Mutational trials of a 63-residue minibinder against a fungal cell wall protein

The target was a cell wall protein from Xylariomycetidae (the sequence may be one domain of it): MYAYRMLITTLMVAGAAVTSARSIAPRQFLQDGLACNIARLKIVGALGDTEDSIGQIQDTAVQNAATTGLQKAQGGVKTIAKAIVAGDAPPAAARDQVEAGLTAMGNALSGADTSDQAVVDAQESLDDATQAGQDVVSEC
The starting binder, which served as the first template, was: SVKAEFYDDIEKNDPEYAELAGAFFAGVEYTDEQYREFFEVFEERRRRRARRRARRRARRRAR

Modelled complex:
């Protein structure tokens, strides 16, 4: 019965909880799950593909509108990255900014002339970015 | 190492994303197998980019 040494358990819980639990500050960058960071890389890559395709769009009005949405989404991604390095939870506003940027790009491309292959290519990579963004929400 | 190969590869091909990958992985140690999964993400992306470029070239010639 007493071979169990269970009497120390209470003291250990009290001592462990009080002070140095917050010492994870030097290790603020807790290991994110593999699936979460895969999703983050996928959206980063897909935004880069979208940027390349948008740069080839012949209709300047479409290109400019899509670029504005792209820059908004990229800004949101950079804000998330900065939060992770600082050990903070990514702000909801940054995720909203990514979503708003993706939506703005979709709107710009939806009215565009699809005989331009660059428009089609941008729509495909934007779909990839949208799917990756959903994965970030579910995995992160 | 696979980690070193991964960062060298993205710095050559996608330098603006190398900084973001570094930020996402800050303070995390992944295994070689996990870095290979990250490699697959970027290799798949390059294959998609290559297919798009090939379609553009083929379309201009077939015109």
């Amino acid at each position: 019965m007493y071979a169990y040494r269970m009497l120390i358990t209470t003291l250990m819980v009290a001592g462990a909880a009080v002070t140095s639990a917050r010492s994870i500050a030097p290790r603020q960058f807790l290991q994110d799950g593999l699936a979460c960071n895969i999703a983050r890389l996928k959206i980063v890559g897909a935004l880069g593909d979208t940027e390349d395709s948008i740069g080839q769009i012949q209709d300047t009005a479409v290109q400019n509108a899509a670029t504005t949405g792209l820059q908004k989404a990229q800004g949101g991604v950079k804000t998330i990255a900065k939060a992770i390095v600082a050990g903070d939870a990514p702000p909801a506003a940054a995720r909203d900014q990514v979503e708003a940027g993706l939506t703005a790009m979709g709107n710009a491309l939806s009215g565009a002339d699809t005989s331009d292959q660059a428009v089609v290519d941008a729509q495909e990579s934007l779909d990839d970015a949208t799917q990756a963004g959903q994965d970030v929400v579910s995995e992160c | 190492s696979v980690k070193a190969e991964f960062y060298d590869d993205i710095e050559k091909n996608d330098p603006e994303y190398a900084e973001l990958a570094g930020a996402f992985f800050a303070g995390v140690e992944y295994t070689d197998e996990q870095y290979r999964e990250f490699f697959e993400v970027f290799e798949e992306r390059r294959r998609r980019r290559a297919r798009r470029r090939a379609r553009r070239r083929a379309r201009r010639r077939a015109r």
Both the complex structures and the binding outcomes reported here were computed, not measured. "The template" means the best design so far at each point.

Trial 1 combined L20Y and Y30K. Leu20, on binder helix 2, sat against target Val44. Tyr30, in the loop between helices 2 and 3, hydrogen-bonded to the backbone of target Asp32 and to target Asn37. The predicted outcome of L20Y with Y30K was a destabilized complex, and the template was kept. The model gave no placement reliable enough to read new contacts from. One likely factor is that Lys30 has no aromatic ring to replace that of Tyr30.

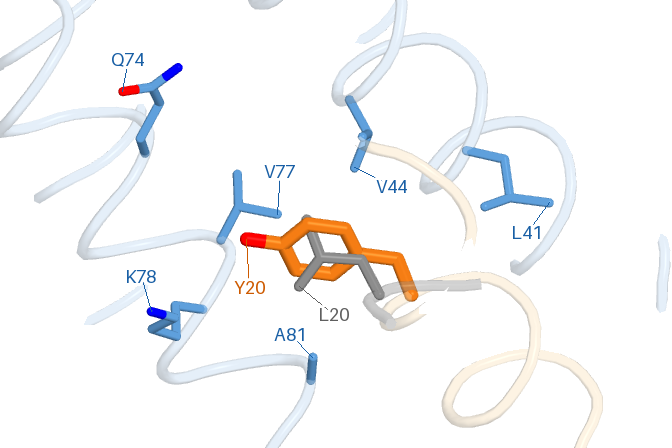
Close-up of L20Y near target Leu41, Val44, Gln74, Val77, Lys78 and Ala81, with the old side chain gray, the new one orange and target residues blue. Each close-up shows one of several predicted models, with close polar atoms joined by dashes; the text counts only contacts that most of the models share.

Trial 2 combined A23I and R45H. Ala23, on helix 2, touched target Ala81. Arg45, on helix 3, hydrogen-bonded to the backbone of target Gly45 and formed a salt bridge with target Asp49. The binder with both mutations was predicted to be a weaker hit than the template, which stayed in place. The new contacts could not be read with confidence. The larger Ile23 may have crowded the surface near Ala81, but the pair was not separated.

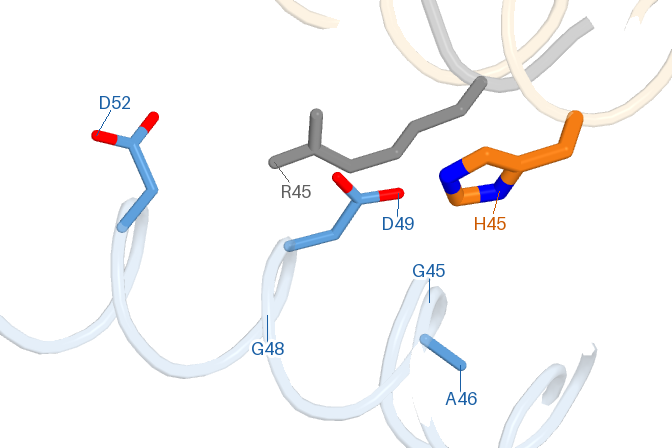
Close-up of R45H near target Gly45, Ala46, Gly48, Asp49 and Asp52.

Trial 3 combined E16Q and F25W, both on helix 2. Glu16 had no steady contact with the target, while Phe25 lay against target Asn37. Against the target, the E16Q/F25W form was computed to perform worse than the template, which was retained. The modelled interface was too uncertain to interpret. Trp is bulkier than Phe and may have fitted poorly in the space that Phe25 occupied.

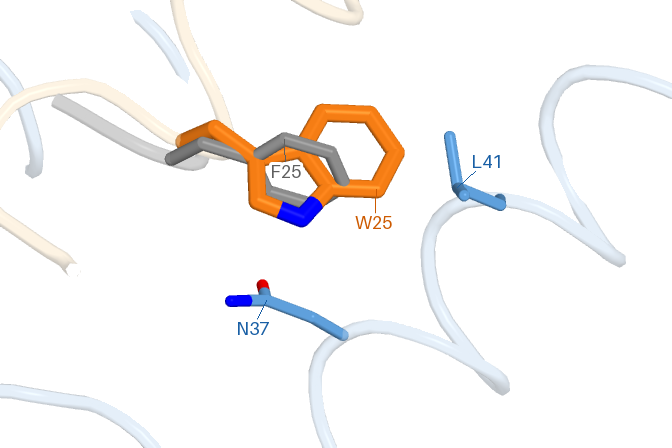
Close-up of F25W, laid onto the earlier design's pose, near target Asn37 and Leu41.

Trial 4 combined F24L and R55S. Phe24, on helix 2, was in contact with target Arg40, Val44, Ala81 and Ile84. Arg55, on helix 3, formed salt bridges with target Asp121 and Glu124. Together, F24L and R55S were expected to lower affinity for the target by a large margin, and the template did not change. No trustworthy new contacts emerged. The pair removed both an aromatic ring and a positive charge facing acidic residues, and either loss could have contributed.

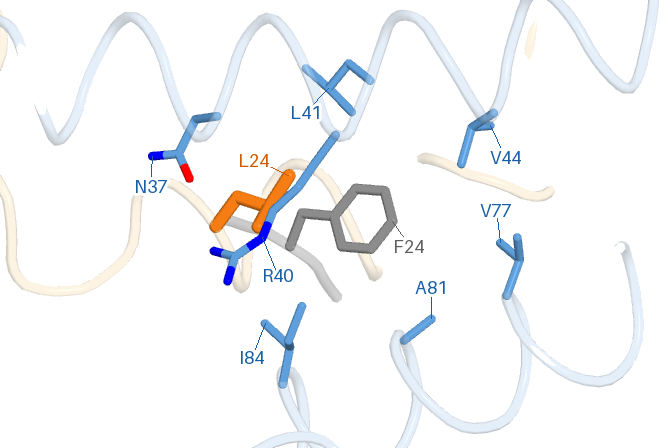
Close-up of F24L near target Asn37, Arg40, Leu41, Val44, Val77, Ala81 and Ile84.

Trial 5 combined F25V and Y30Q. In the template, Phe25 rested on target Asn37, and Tyr30 made its hydrogen bonds to Asn37 and to the Asp32 backbone. The predicted affinity flag for F25V with Y30Q was sharply down, so neither mutation was carried forward. The computed pose was again too unsure to show what replaced those contacts. Both mutations removed an aromatic ring, which probably left less surface to cover this part of the target.

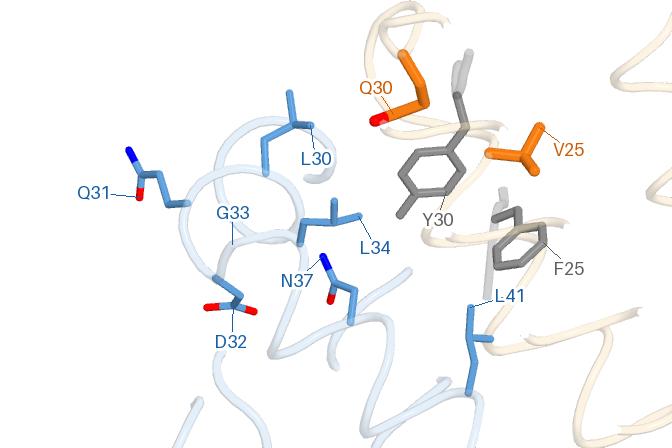
Close-up of Y30Q and F25V near target Leu30, Gln31, Asp32, Gly33, Leu34, Asn37 and Leu41.

Trial 6 combined E29D and Y30N, neighbors in the loop. Glu29 made only marginal contact with target Gln31, whereas Tyr30 held the hydrogen bonds described above. The predicted outcome of E29D with Y30N was destabilization of the complex, and the template stood. New contacts could not be assigned. Asn can still hydrogen-bond, but it is much smaller than Tyr and lacks the ring, which may explain the loss.

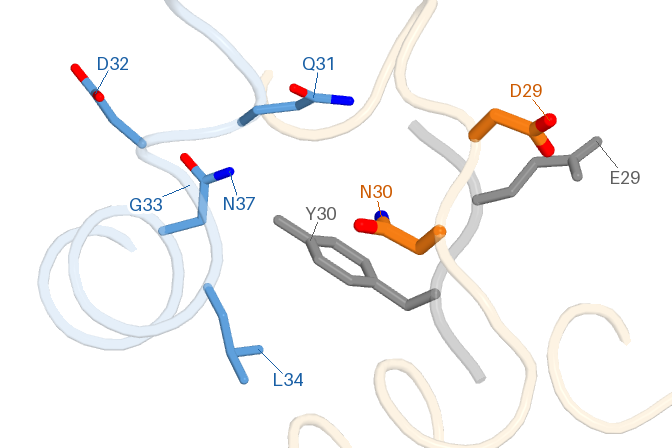
Close-up of Y30N and E29D near target Gln31, Asp32, Gly33, Leu34 and Asn37.

Trial 7 combined R52S and R55Y on helix 3. Arg52 formed salt bridges with target Asp49, Glu124 and Asp128 and touched Asp121; Arg55 paired with Asp121 and Glu124. The binder with R52S and R55Y was predicted to be a hit comparable to the template, which was kept. Neither Ser52 nor Tyr55 held a steady target contact, though binder Ala26 gained one with target Val85. Neighboring arginines may have supplied enough positive charge to offset the loss.

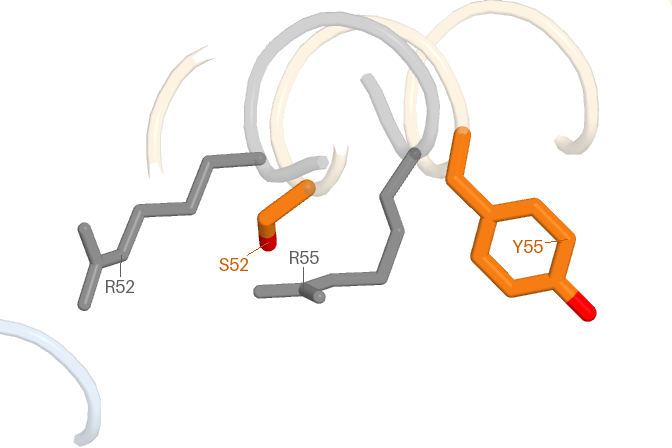
Close-up of R52S and R55Y, with the old binder laid onto the new pose; no target residue is close enough to be drawn.

Trial 8 combined V28A and E37D. Val28, in the loop, touched target Gln31, and Glu37, on helix 3, lay at the edge of contact with target Leu34 and Ile38. Against the target, the V28A/E37D form was computed to perform worse than the template, which remained unchanged. The model did not settle on a dependable interface. Both replacements are shorter than the originals and may have reached the target less well.

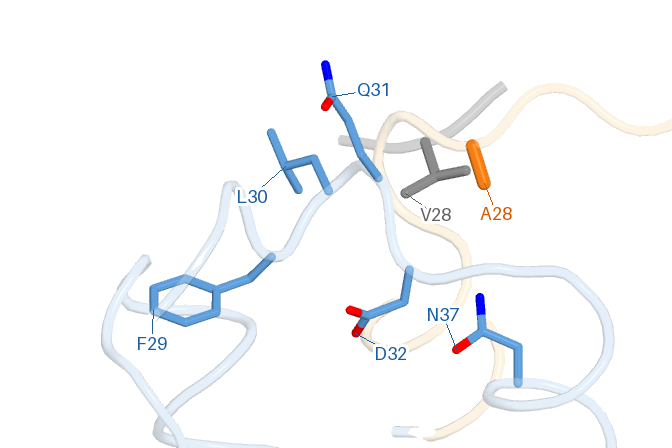
Close-up of V28A near target Phe29, Leu30, Gln31, Asp32 and Asn37.

Trial 9 combined F38Q and R56K on helix 3. Phe38 covered target Leu34, Asn37, Ile38 and Leu41, and Arg56 formed a salt bridge with target Asp121. The two mutations were expected to lower affinity for the target greatly, and the template was retained. No firm contacts could be read afterward. Lys56 kept the positive charge, but Gln38 put a polar side chain against a largely hydrophobic patch, a plausible source of the loss.

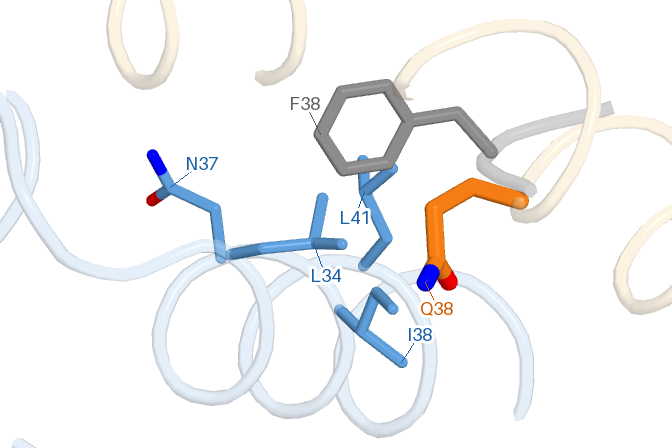
Close-up of F38Q, laid onto the earlier design's pose, near target Leu34, Asn37, Ile38 and Leu41.

Trial 10 combined L20M and R59A. Leu20 touched target Val44 from helix 2. Arg59, on helix 3, hydrogen-bonded to the backbone of target Ser115 and to target Gln117. The predicted affinity flag for L20M with R59A was up, and both mutations entered the template. Met20 touched Val77 and Ala81 as well as Val44, while Ala59 still lay against Gln117. Met's longer, flexible side chain probably suited this hydrophobic surface, although the share due to R59A is unknown.

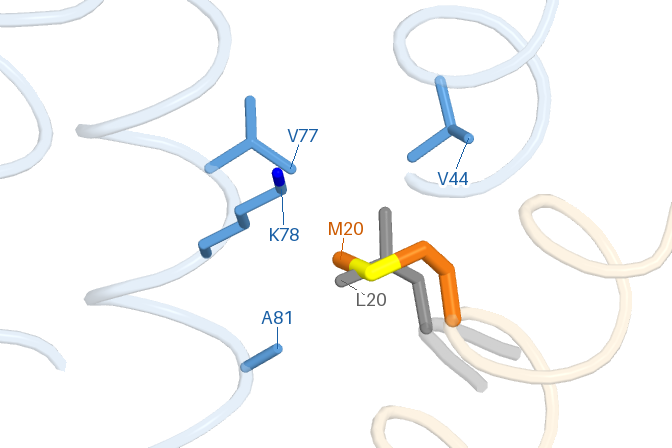
Close-up of L20M near target Val44, Val77, Lys78 and Ala81.

Trial 11 combined F24L and V41T. Phe24 now contacted target Arg40, Leu41, Val44, Ala81 and Ile84, and Val41, on helix 3, contacted target Lys42. The predicted outcome of F24L with V41T was a destabilized complex, so the template was unchanged. Leu24 kept only Arg40 and Leu41, Thr41 made slight contact, and the binder shifted in its pose. Ala23 and Ala26 also lost their contacts with Ala81 and Val85. The smaller Leu24 probably could not span the surface that Phe24 had covered.

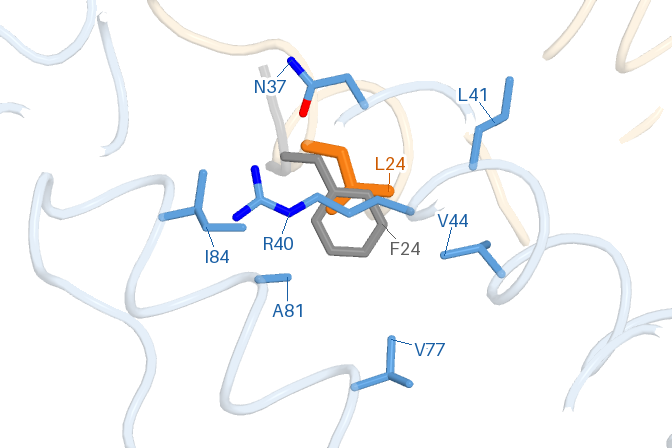
Close-up of F24L near target Asn37, Arg40, Leu41, Val44, Val77, Ala81 and Ile84.

Trial 12 combined F24S and E29Y. Phe24 had the same broad contacts as in trial 11, and Glu29 made only a faint one with target Gln31. The binder with F24S and E29Y was predicted to be a weaker hit than the template, which stayed. Ser24 made only slight contact with Asn37, Arg40 and Ile84, and Tyr29 found no steady partner. Ser is small and polar, a likely poor substitute for Phe on this mostly hydrophobic surface.

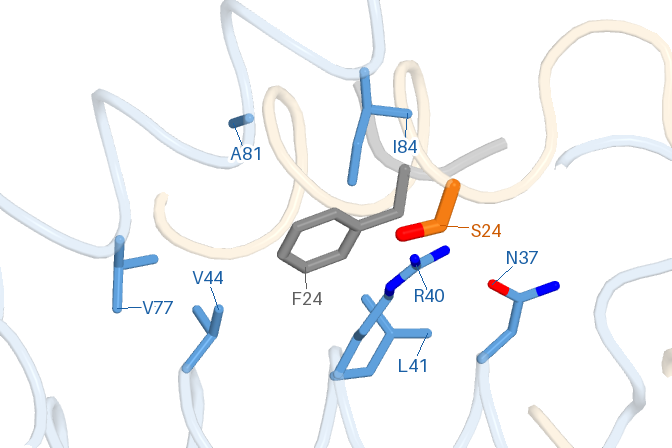
Close-up of F24S near target Asn37, Arg40, Leu41, Val44, Val77, Ala81 and Ile84.

Trial 13 combined E37D and R45H on helix 3. Glu37 was at the margin of contact with target Leu34 and Ile38. Arg45 hydrogen-bonded to the Gly45 backbone and formed a salt bridge with Asp49. Against the target, the E37D/R45H form was computed to perform far better than the template, and both mutations were carried forward. His45 kept the hydrogen bond to the Gly45 backbone but lost the salt bridge, and Asp37 remained marginal. Arg52 gained contact with Glu124, and Arg56 with Ser53. The polar contact at Gly45 may matter more than the charge at position 45, but the contacts do not explain so large a gain.

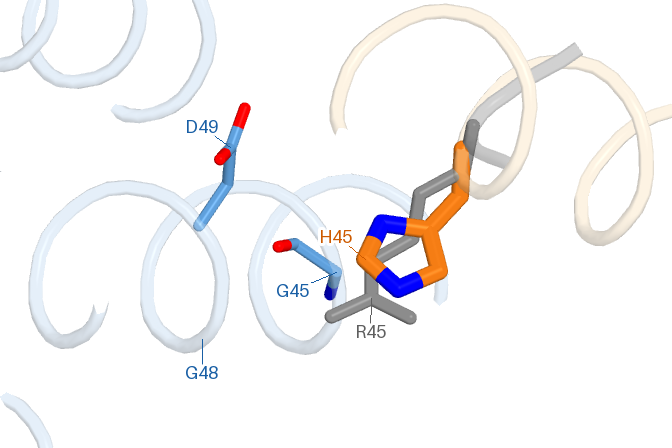
Close-up of R45H near target Gly45, Gly48 and Asp49.

Trial 14 combined M20L and R53K. Met20 touched target Val44, Val77, Lys78 and Ala81, and Arg53, on helix 3, formed a salt bridge with target Asp52. M20L with R53K was expected to lower affinity for the target greatly, and the template was kept. Leu20 retained only Val44, and Lys53 had no steady contact. The shorter Leu probably reached less of the hydrophobic surface, though the lost salt bridge may also have counted.

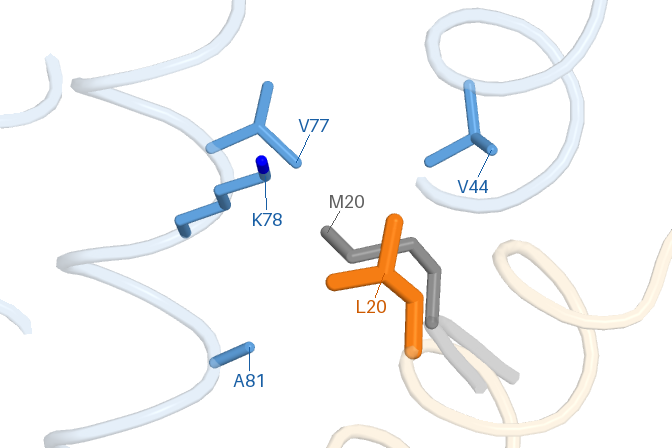
Close-up of M20L, with the old binder laid onto the new pose, near target Val44, Val77, Lys78 and Ala81.

Trial 15 combined A21V and A59L. Ala21, on helix 2, only grazed target Leu41, and Ala59 touched target Gln117. The predicted affinity flag for A21V with A59L was sharply down, and neither was adopted. Val21 gained firmer contact with Leu41, and Leu59 stayed on Gln117, but Tyr17 lost its contacts with Leu41 and Gly45. The added bulk may have disturbed neighboring contacts.

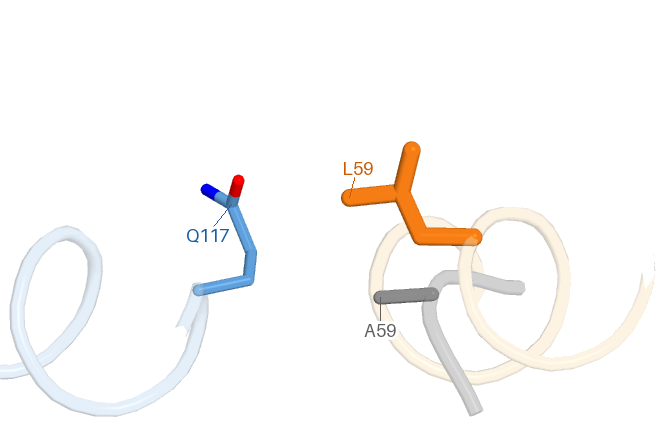
Close-up of A59L near target Gln117.

Trial 16 combined R48E and R49K on helix 3. Arg48 formed a salt bridge with target Asp128, and Arg49 lay at the fringe of target Asp49 and Asp52. The predicted outcome of R48E with R49K was strong destabilization of the complex, and the template remained. No new contacts could be read reliably. Glu48 placed a negative charge where Arg48 had faced an acidic residue, so repulsion is a likely reason.

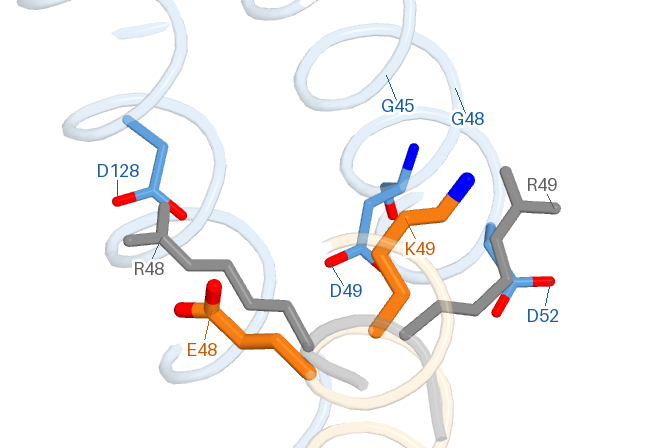
Close-up of R49K and R48E, laid onto the earlier design's pose, near target Gly45, Gly48, Asp49, Asp52 and Asp128.

Trial 17 combined V28K and Q34D. Val28, in the loop, had no steady target contact in this template, and Gln34, on helix 3, lay against target Leu34. The binder with V28K and Q34D was predicted to be a stronger hit than the template, and both mutations were carried forward. Lys28 now contacted target Asp32, and Asp34 kept its contact with Leu34. Attraction between opposite charges at Lys28 and Asp32 probably helped, but the effect of Q34D was not isolated.

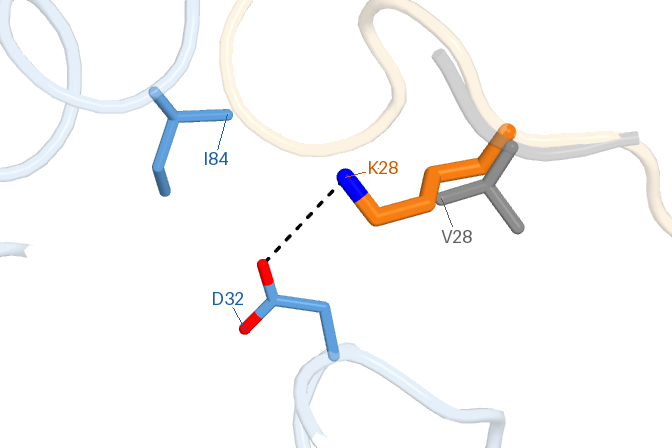
Close-up of V28K near target Asp32 and Ile84.

Trial 18 combined D34S and V41E on helix 3. Asp34 touched target Leu34, and Val41 touched target Ile38 and Lys42. Against the target, the D34S/V41E form was computed to perform far worse than the template, which was retained. Ser34 and Glu41 made only faint contacts, and Lys28 and Phe38 lost theirs with Asp32 and Asn37. Glu41 could in principle attract Lys42, but a charged side chain probably suited the neighboring Ile38 poorly.

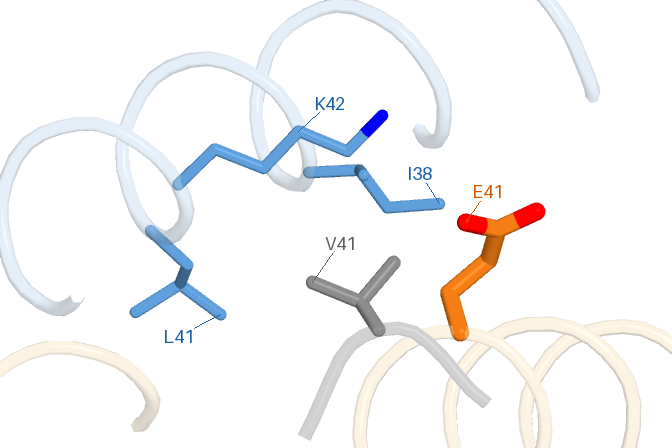
Close-up of V41E near target Ile38, Leu41 and Lys42.

Trial 19 combined A23G and R55M. Ala23 touched target Ala81, and Arg55 formed salt bridges with target Asp121 and Glu124 and lay against Gln117. A23G with R55M was expected to lower affinity for the target greatly, and the template was kept. Gly23 and Met55 each made only slight contact, and Phe24 lost its backbone hydrogen bond to Asn37. Met55 cannot replace the positive charge of Arg55, a plausible but unisolated cause.

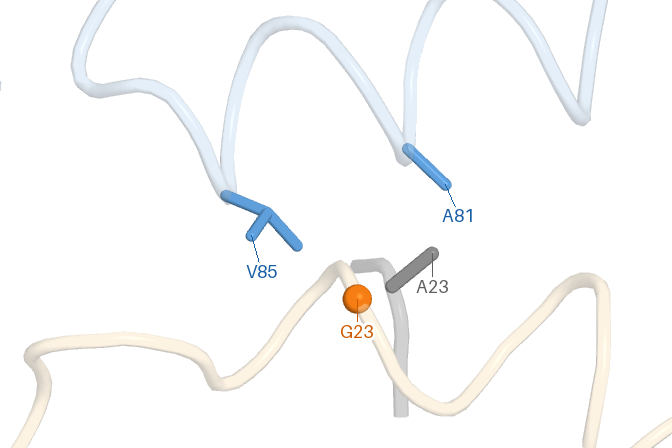
Close-up of A23G, with the old binder laid onto the new pose, near target Ala81 and Val85.

The best design overall was the one from trial 17, predicted to be far better than the start. It carries L20M, V28K, Q34D, E37D, R45H and R59A: SVKAEFYDDIEKNDPEYAEMAGAFFAGKEYTDEDYRDFFEVFEEHRRRRARRRARRRAARRAR

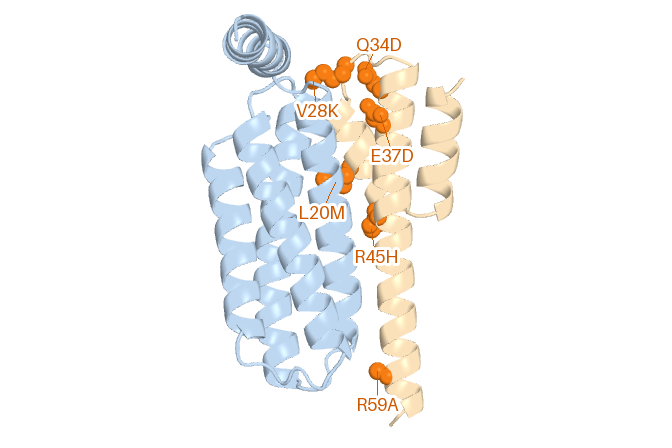
The whole final complex, with the target pale blue, the binder pale orange and the side chains that differ from the start as orange spheres.

The predictions favor a binder that sets a hydrophobic face on helix 2 and the start of helix 3 against the target, beside a positively charged stretch farther along helix 3. On the hydrophobic face, position 20 favors a long, flexible Met, which reaches target Val44, Val77 and Lys78. Positions 24, 25 and 38 favor Phe; every replacement tried there came with a weaker prediction, though always alongside a second mutation. Position 23 appears to favor Ala, since designs with Ile or Gly there both fell. Position 41 seems best left as Val, beside target Ile38 and Lys42.

In the loop, Tyr30 is best kept for its hydrogen bonds to Asn37 and the Asp32 backbone: designs with Lys, Gln or Asn there all scored worse in prediction. Lys28 suits the acidic Asp32 nearby. At position 45, His keeps the polar contact with Gly45, but it accompanied a loss beside A23I and a large gain beside E37D, so its benefit depends on context or partner.

Along helix 3, Arg48, Arg52, Arg53, Arg55 and Arg56 face acidic target residues, including Asp52, Asp121, Glu124 and Asp128. An acidic side chain at position 48 looks especially risky. The charges are not all equally necessary, however, since losing Arg52 and Arg55 together left the prediction about level. The main things to avoid are small or polar replacements for the aromatic residues, negative charge facing the acidic patch, and extra bulk at the small alanines, with the caution that paired mutations leave most individual effects unproven.